Mutating a nanobody against a bacterial nucleotidyltransferase

The target is a bacterial nucleotidyltransferase: MTGSDLRWLQRFDNFQRALSELEQQGLIQDFEFTDELAWNLLKDYLTHQGIASIVGSRDATRLAFQNELIADGETWMAMIRSRNQSSHTDNLDQAQAIAHDVIARFHPAFCALREQFAALADSSP

The starting nanobody, numbered sequentially: EVQLVESGGGVVQPGGSLRLSCVASRIISSIKSMAWYRQTPGNQRDWLATIFRKLKDTYADSVKGRFTVSRDNAKNTVYLQMNSLRPEDTALYYCRDIINGYWGQGTLVTVSS

Modelled complex:
Amino acid sequence: MTGSDLRWLQRFDNFQRALSELEQQGLIQDFEFTDELAWNLLKDYLTHQGIASIVGSRDATRLAFQNELIADGETWMAMIRSRNQSSHTDNLDQAQAIAHDVIARFHPAFCALREQFAALADSSP
Amino acid sequence: EVQLVESGGGVVQPGGSLRLSCVASRIISSIKSMAWYRQTPGNQRDWLATIFRKLKDTYADSVKGRFTVSRDNAKNTVYLQMNSLRPEDTALYYCRDIINGYWGQGTLVTVSS
Repeated sequence: MTGSDLRWLQRFDNFQRALSELEQQGLIQDFEFTDELAWNLLKDYLTHQGIASIVGSRDATRLAFQNELIADGETWMAMIRSRNQSSHTDNLDQAQAIAHDVIARFHPAFCALREQFAALADSSP
Repeated sequence: EVQLVESGGGVVQPGGSLRLSCVASRIISSIKSMAWYRQTPGNQRDWLATIFRKLKDTYADSVKGRFTVSRDNAKNTVYLQMNSLRPEDTALYYCRDIINGYWGQGTLVTVSS
């Protein structure tokens, strides 16, 4: 390997890492935005039912699960953990694990929430 | 299909009391969280009170201290006890399953002398 071969190989490696981060960070930002809307939806619905003080996503999620507004408490708690991790991660392996969970676990949970609230909205006062 | 049936409405004088019942005709394993609403002609249904499975009952300010929700899980029934009734409480009263979105057909309460 010559010096020029080493240079382009290193540049190619850096390019591949940067591209992977770009793909995953876009997905993670979309997840963060969707999760923010989802837990505020839970909060706003429970507030409409007279609960006066819901502080943050963990509280909204716990109350929603206790009242069976959401069924899969473990996935929703995993979303909270992943949201907290995604705010501080520079680790490519961790970002890839979060992106995998978004596709495999979190998106289906958001779809279930959409179905739940579509039924409630269709019969709203 | 789940059907909610309210009963106990009627005519009562100001200051009187009524107890409304809401019975689920098809059971999910237990009644979970139910709310009471009321509606006057030309208006939206107003939220009054919610009975939760595991949280304190909640009330709209307009009925606090006068109305009380309760449940009898053995009968799959939720109640609304209405005391110190006023003419402005005249309305069609509905129960709602706030988890599944089902409504009852309503029961009419008329408060007049």

All structures and binding outcomes here are computer predictions, not measurements.

The first variant is K32R, in CDR1. The starting binder has no reliable placement on the target, so K32 has no contacts to assign. With arginine here, predicted binding would be about the same. Swapping one long cation for another leaves the placement unresolved, and the starting sequence remains the baseline.

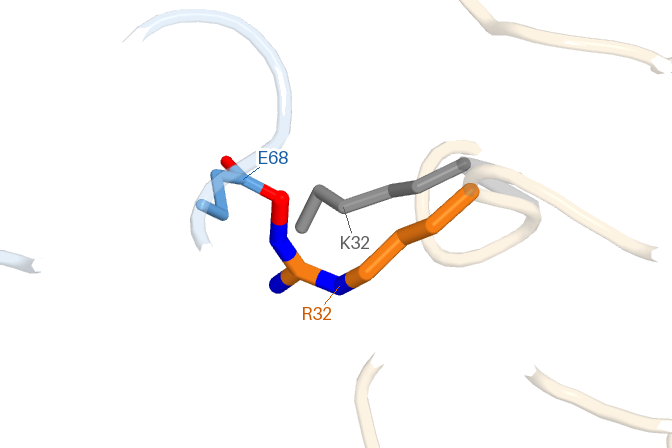
K32R near target E68, with the old binder overlaid on the new pose (old side chain gray, new orange, target blue). Dashes in these pictures mark polar contacts in a single prediction; the description keeps to bonds found in a majority of the models.

Consider R53M+I99N, in CDR2 and CDR3, again without known contacts. Predicted affinity rises, and this becomes the baseline. The binder now docks, with M53 against target E68 and N99 hydrogen bonding to the backbone of target N67 and, through its own backbone, to target Q116. An amide can make bonds that isoleucine's side chain cannot, though either mutation could be responsible.

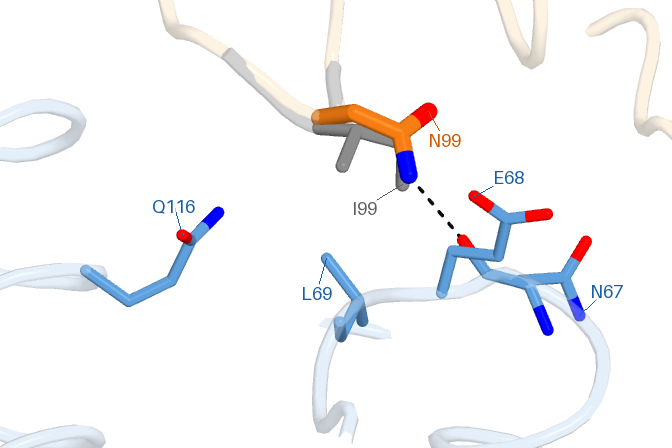
I99N beside target N67, E68, L69 and Q116.

F52Y+T58N changes two CDR2 residues. F52 rests against target Q49, I51 and N67, while T58 bonds to target Q49's backbone and touches G50. The computed verdict is unfavorable, and the docking becomes uncertain. The tyrosine hydroxyl may not fit, or asparagine may miss threonine's bond.

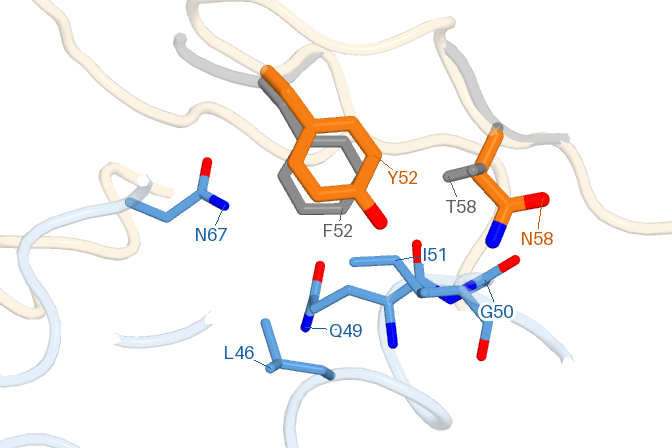
F52Y+T58N overlaid on the earlier pose, with target L46, Q49, G50, I51 and N67.

T50Q+L55K is also in CDR2. T50 nestles against target Q49, bonding to both its side chain and backbone, and L55 contacts target I51, L63 and N67. The pair is predicted to be very detrimental, leaving no dependable pose. Lysine brings charge to a largely greasy patch and glutamine is longer than threonine, so both are suspects.

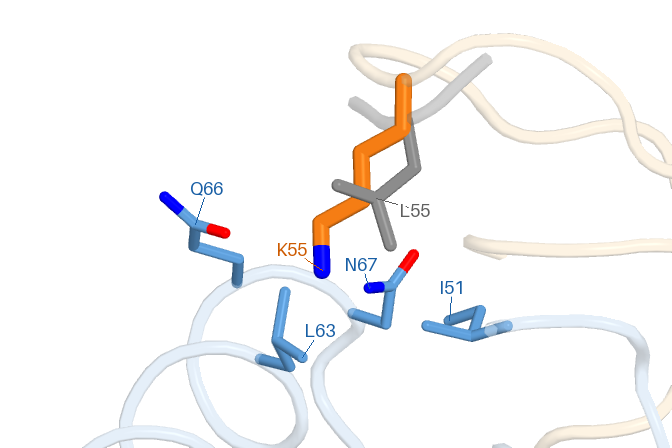
L55K overlaid on the earlier pose, with target I51, L63, Q66 and N67.

The T50P variant changes that Q49-binding threonine alone. It is modelled as a much weaker binder, with no settled position. Proline lacks the hydroxyl and may also distort the strand.

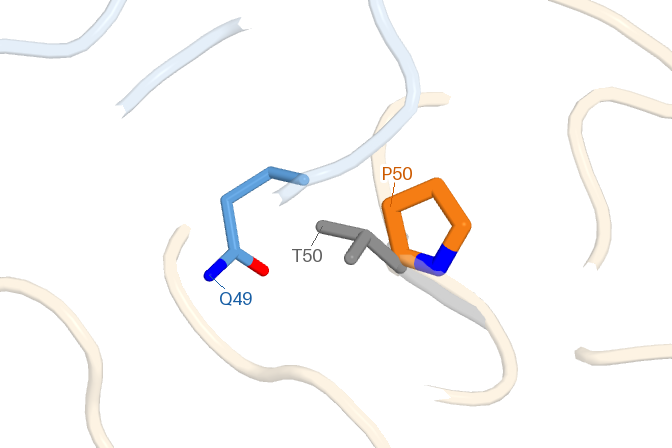
T50P overlaid on the earlier pose, with target Q49.

T50Y replaces the same partner of target Q49 with an aromatic residue. The predicted result would be a large loss of binding, again without a clear pose. Tyrosine has a hydroxyl, but probably holds it too far out, on too bulky a ring.

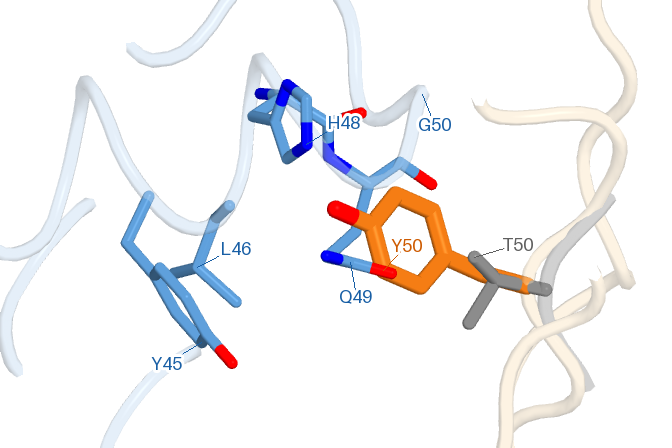
T50Y overlaid on the earlier pose, with target Y45, L46, H48, Q49 and G50.

Now take R96Y in CDR3, where arginine bonds to target S123 and the backbone of target L120. Predicted affinity hardly moves, so the baseline stays. Y96 bonds to target Y45 instead, binder S33 gains a bond to target N67, and binder T50 loses one to target Q49. This looks like an even trade, suggesting that the positive charge is dispensable.

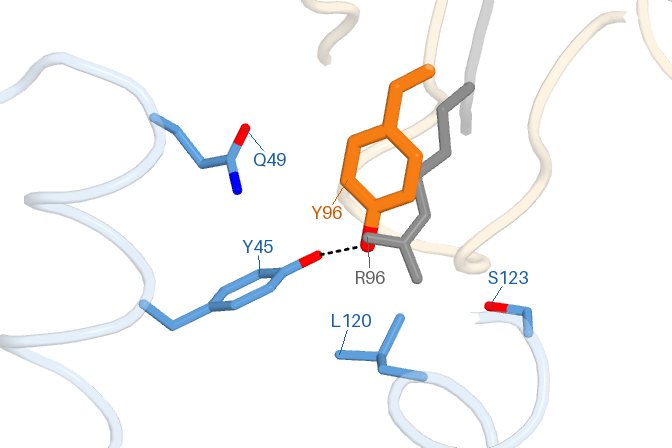
R96Y with target Y45, Q49, L120 and S123.

T50I keeps threonine's branched shape at its contact with target Q49. The computed call is strongly unfavorable, and the binder cannot be placed reliably. Isoleucine is slightly larger and nonpolar, so taken with the other replacements, this suggests the site needs something both small and polar.

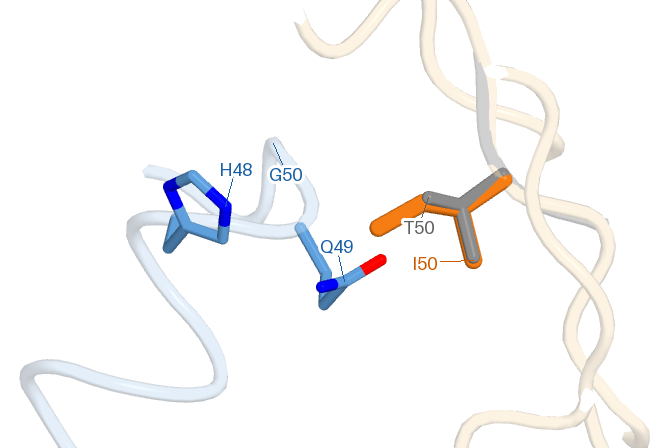
T50I overlaid on the earlier pose, with target H48, Q49 and G50.

N99L replaces the CDR3 asparagine that bonds to target N67 and Q116. It is predicted to be detrimental, and the pose becomes uncertain, as it was with isoleucine here. Leucine is similar in size to asparagine, so the missing amide is the likely cause.

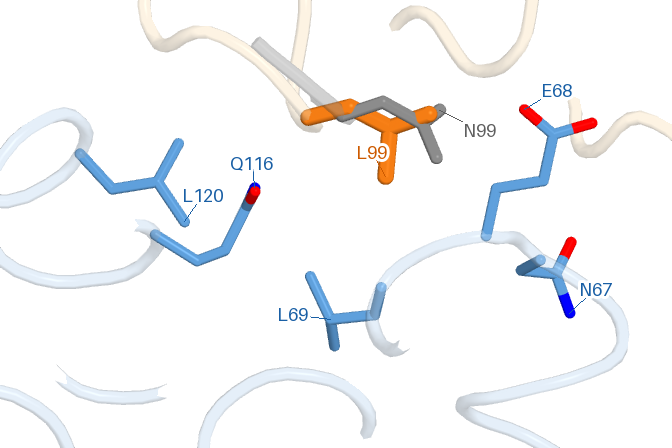
N99L with target N67, E68, L69, Q116 and L120.

The K56R+N100R variant alters two peripheral residues. K56 in CDR2 has no consistent contact, and N100 in CDR3 only grazes target A119 and L120. It is modelled as the stronger binder and becomes the baseline. R56 brushes target G50, R100 keeps the same faint contacts, and binder T50 loses its bond to target Q49's backbone. These contacts don't explain the gain, and neither arginine can be credited alone.

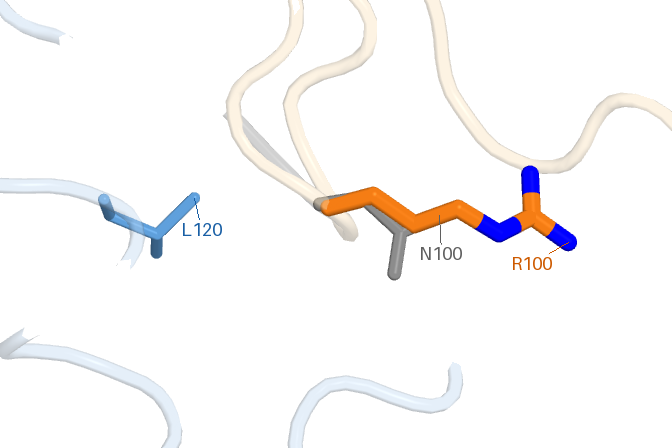
N100R beside target L120.

I98L swaps isomers in CDR3, where I98 leans on target Q49 and bonds through its backbone to target Y45. Binding would be expected to fall sharply. Yet L98 keeps both contacts, while binder W47 gains a bond to target Q49 and binder K54 meets target Q66. The contacts don't account for the loss, though isoleucine's branching near the backbone may help shape the loop.

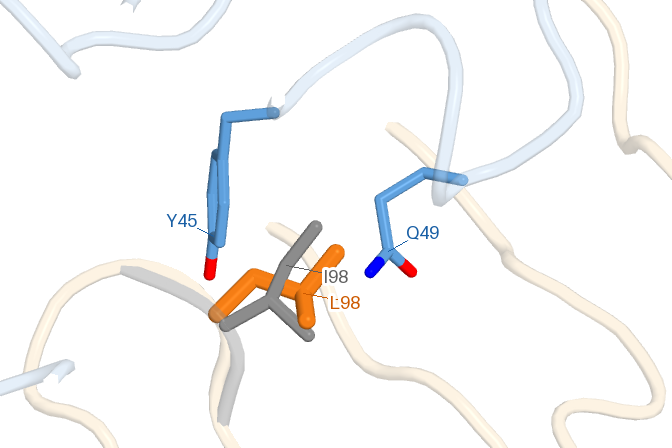
I98L with target Y45 and Q49.

Consider I98F, at that same contact with target Y45 and Q49. Predicted affinity drops steeply, and no convincing pose remains. The ring may be too large for a spot that seems sensitive to shape.

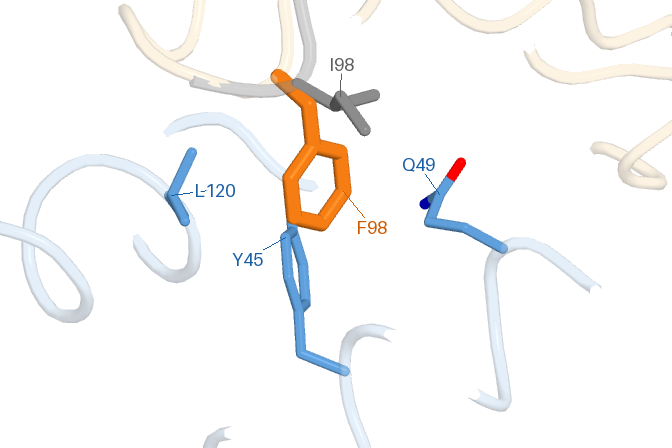
I98F overlaid on the earlier pose, with target Y45, Q49 and L120.

M53R+R100N restores two starting residues. In this baseline, M53 lies against target N67 and E68 and bonds to N67 through its backbone, while R100 skims target A119 and L120. The computed verdict is strongly unfavorable. R53 forms a salt bridge with target E68, but binder residues 53 and 54 both lose their backbone bonds to target N67, and N100 only grazes target L120. The salt bridge may be poor compensation for those bonds, although the change at 100 could also contribute.

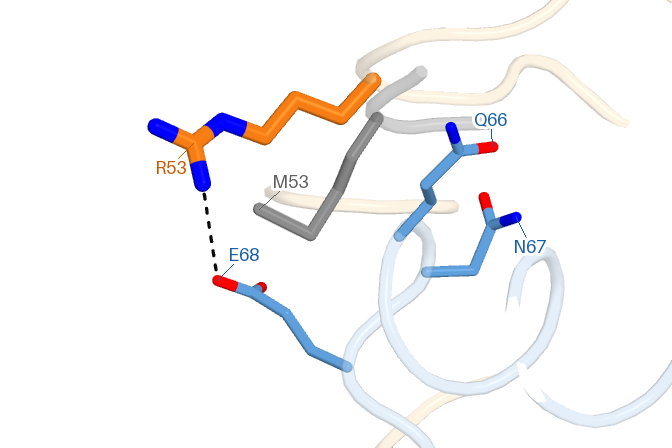
M53R with target Q66, N67 and E68.

R96G+I98T shrinks two CDR3 side chains, the arginine bonded to target L120 and S123 and the isoleucine against target Y45 and Q49. This is predicted to be highly detrimental, and the docking is unresolved. Glycine may loosen the loop and threonine offers less nonpolar surface, but their effects can't be separated.

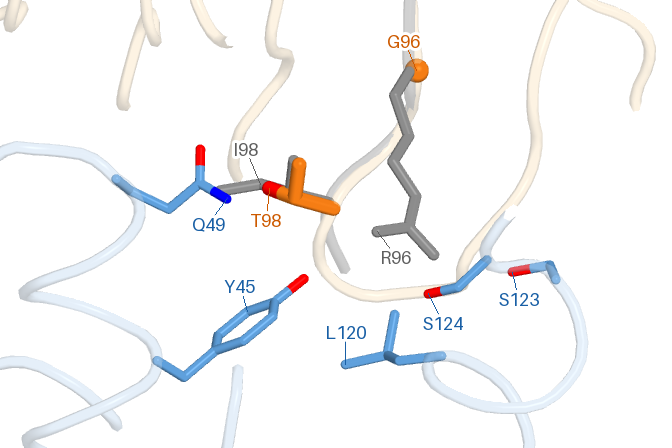
R96G+I98T overlaid on the earlier pose, with target Y45, Q49, L120, S123 and S124.

The F52Y+N99D variant changes the ring against target Q49, I51 and N67, plus the asparagine now bonded to target N67, E68 and Q116. It is modelled as far weaker, without a trustworthy pose. Aspartate cannot donate hydrogen bonds to backbone carbonyls and may repel target E68. F52Y has now appeared in two losing pairs, but never alone.

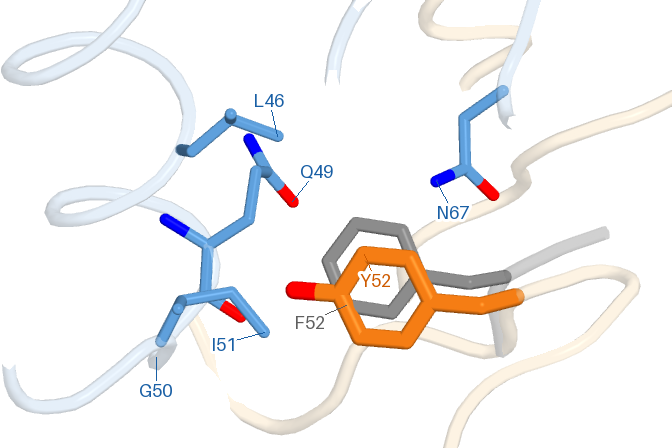
F52Y overlaid on the earlier pose, with target L46, Q49, G50, I51 and N67.

L55F enlarges the CDR2 residue resting on target I51 and L63. The predicted result would be better binding, making this the new baseline. F55 keeps both partners, binder W47 bonds to target Q49, and binder K54 meets target Q66. Those two additions also appeared with I98L, so better coverage of the hydrophobic patch is the likelier explanation.

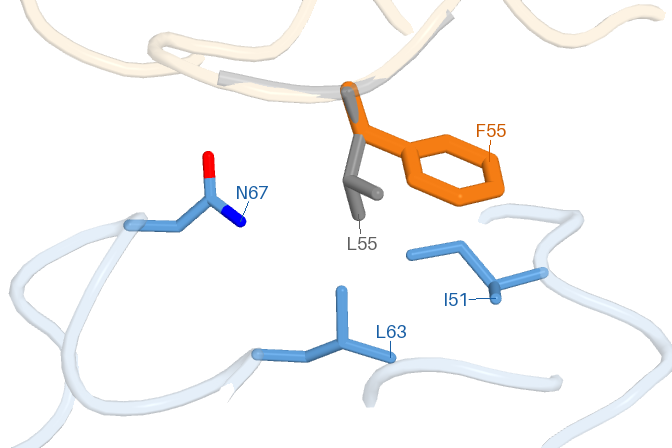
L55F with target I51, L63 and N67.

Take F55Y+N99K, which changes the ring on target I51 and L63 and the asparagine bonded to target N67, E68 and Q116. Predicted affinity is lowered. Y55 no longer reaches L63, and K99 touches E68 and keeps its bond to Q116 but loses those to the N67 and E68 backbone. Binder Y37 and R96 gain contacts with target P125 and S123 respectively, while binder W47 loses its bond to target Q49 and binder M53 its packing on target N67. Either the hydroxyl or the lost amide could be to blame.

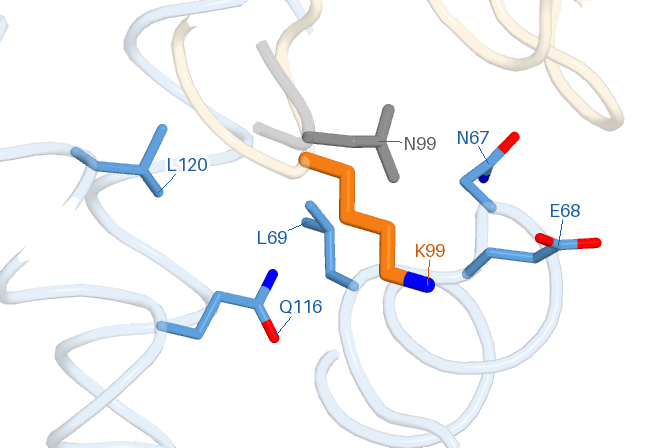
N99K with target N67, E68, L69, Q116 and L120.

The best design is therefore R53M+L55F+K56R+I99N+N100R. It is predicted to bind far better than the start, although its modelled interface is only moderately certain.

Its sequence is: EVQLVESGGGVVQPGGSLRLSCVASRIISSIKSMAWYRQTPGNQRDWLATIFMKFRDTYADSVKGRFTVSRDNAKNTVYLQMNSLRPEDTALYYCRDINRGYWGQGTLVTVSS

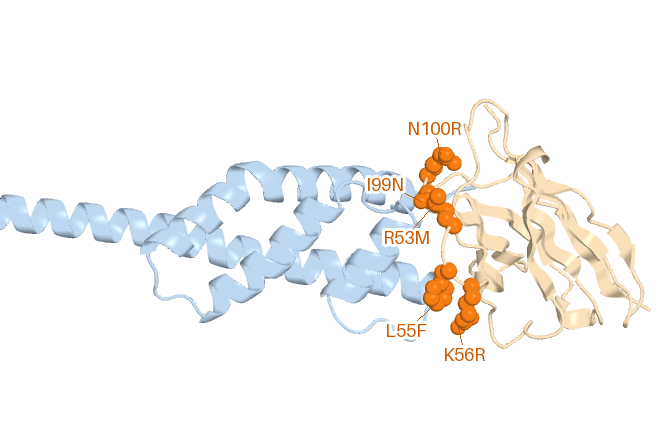
The final complex, with the target pale blue, the binder pale orange and the mutated side chains as orange spheres.

The predictions favor a close fit around target Q49, using the binder's small polar T50, I98 and F52, supported by Y37, W47 and T58. The hydrophobic patch at target I51 and L63 prefers phenylalanine to leucine at binder position 55. Target N67 and E68 suit a neutral amide at binder 99, alongside M53 and the backbone of K54, with binder K32 supplying a salt bridge to E68. At the edge, binder R45, Y94 and W103 surround target P125, and binder 96 accepts arginine or tyrosine. The arginines at binder 56 and 100 are favored together, for unclear reasons.

The predictions argue against replacing binder T50 or I98, even conservatively, and against hydrophobic residues at 99. Charges at binder 53, 55 or 99 and tyrosines at 52 or 55 also look risky, though those substitutions were only tried in pairs.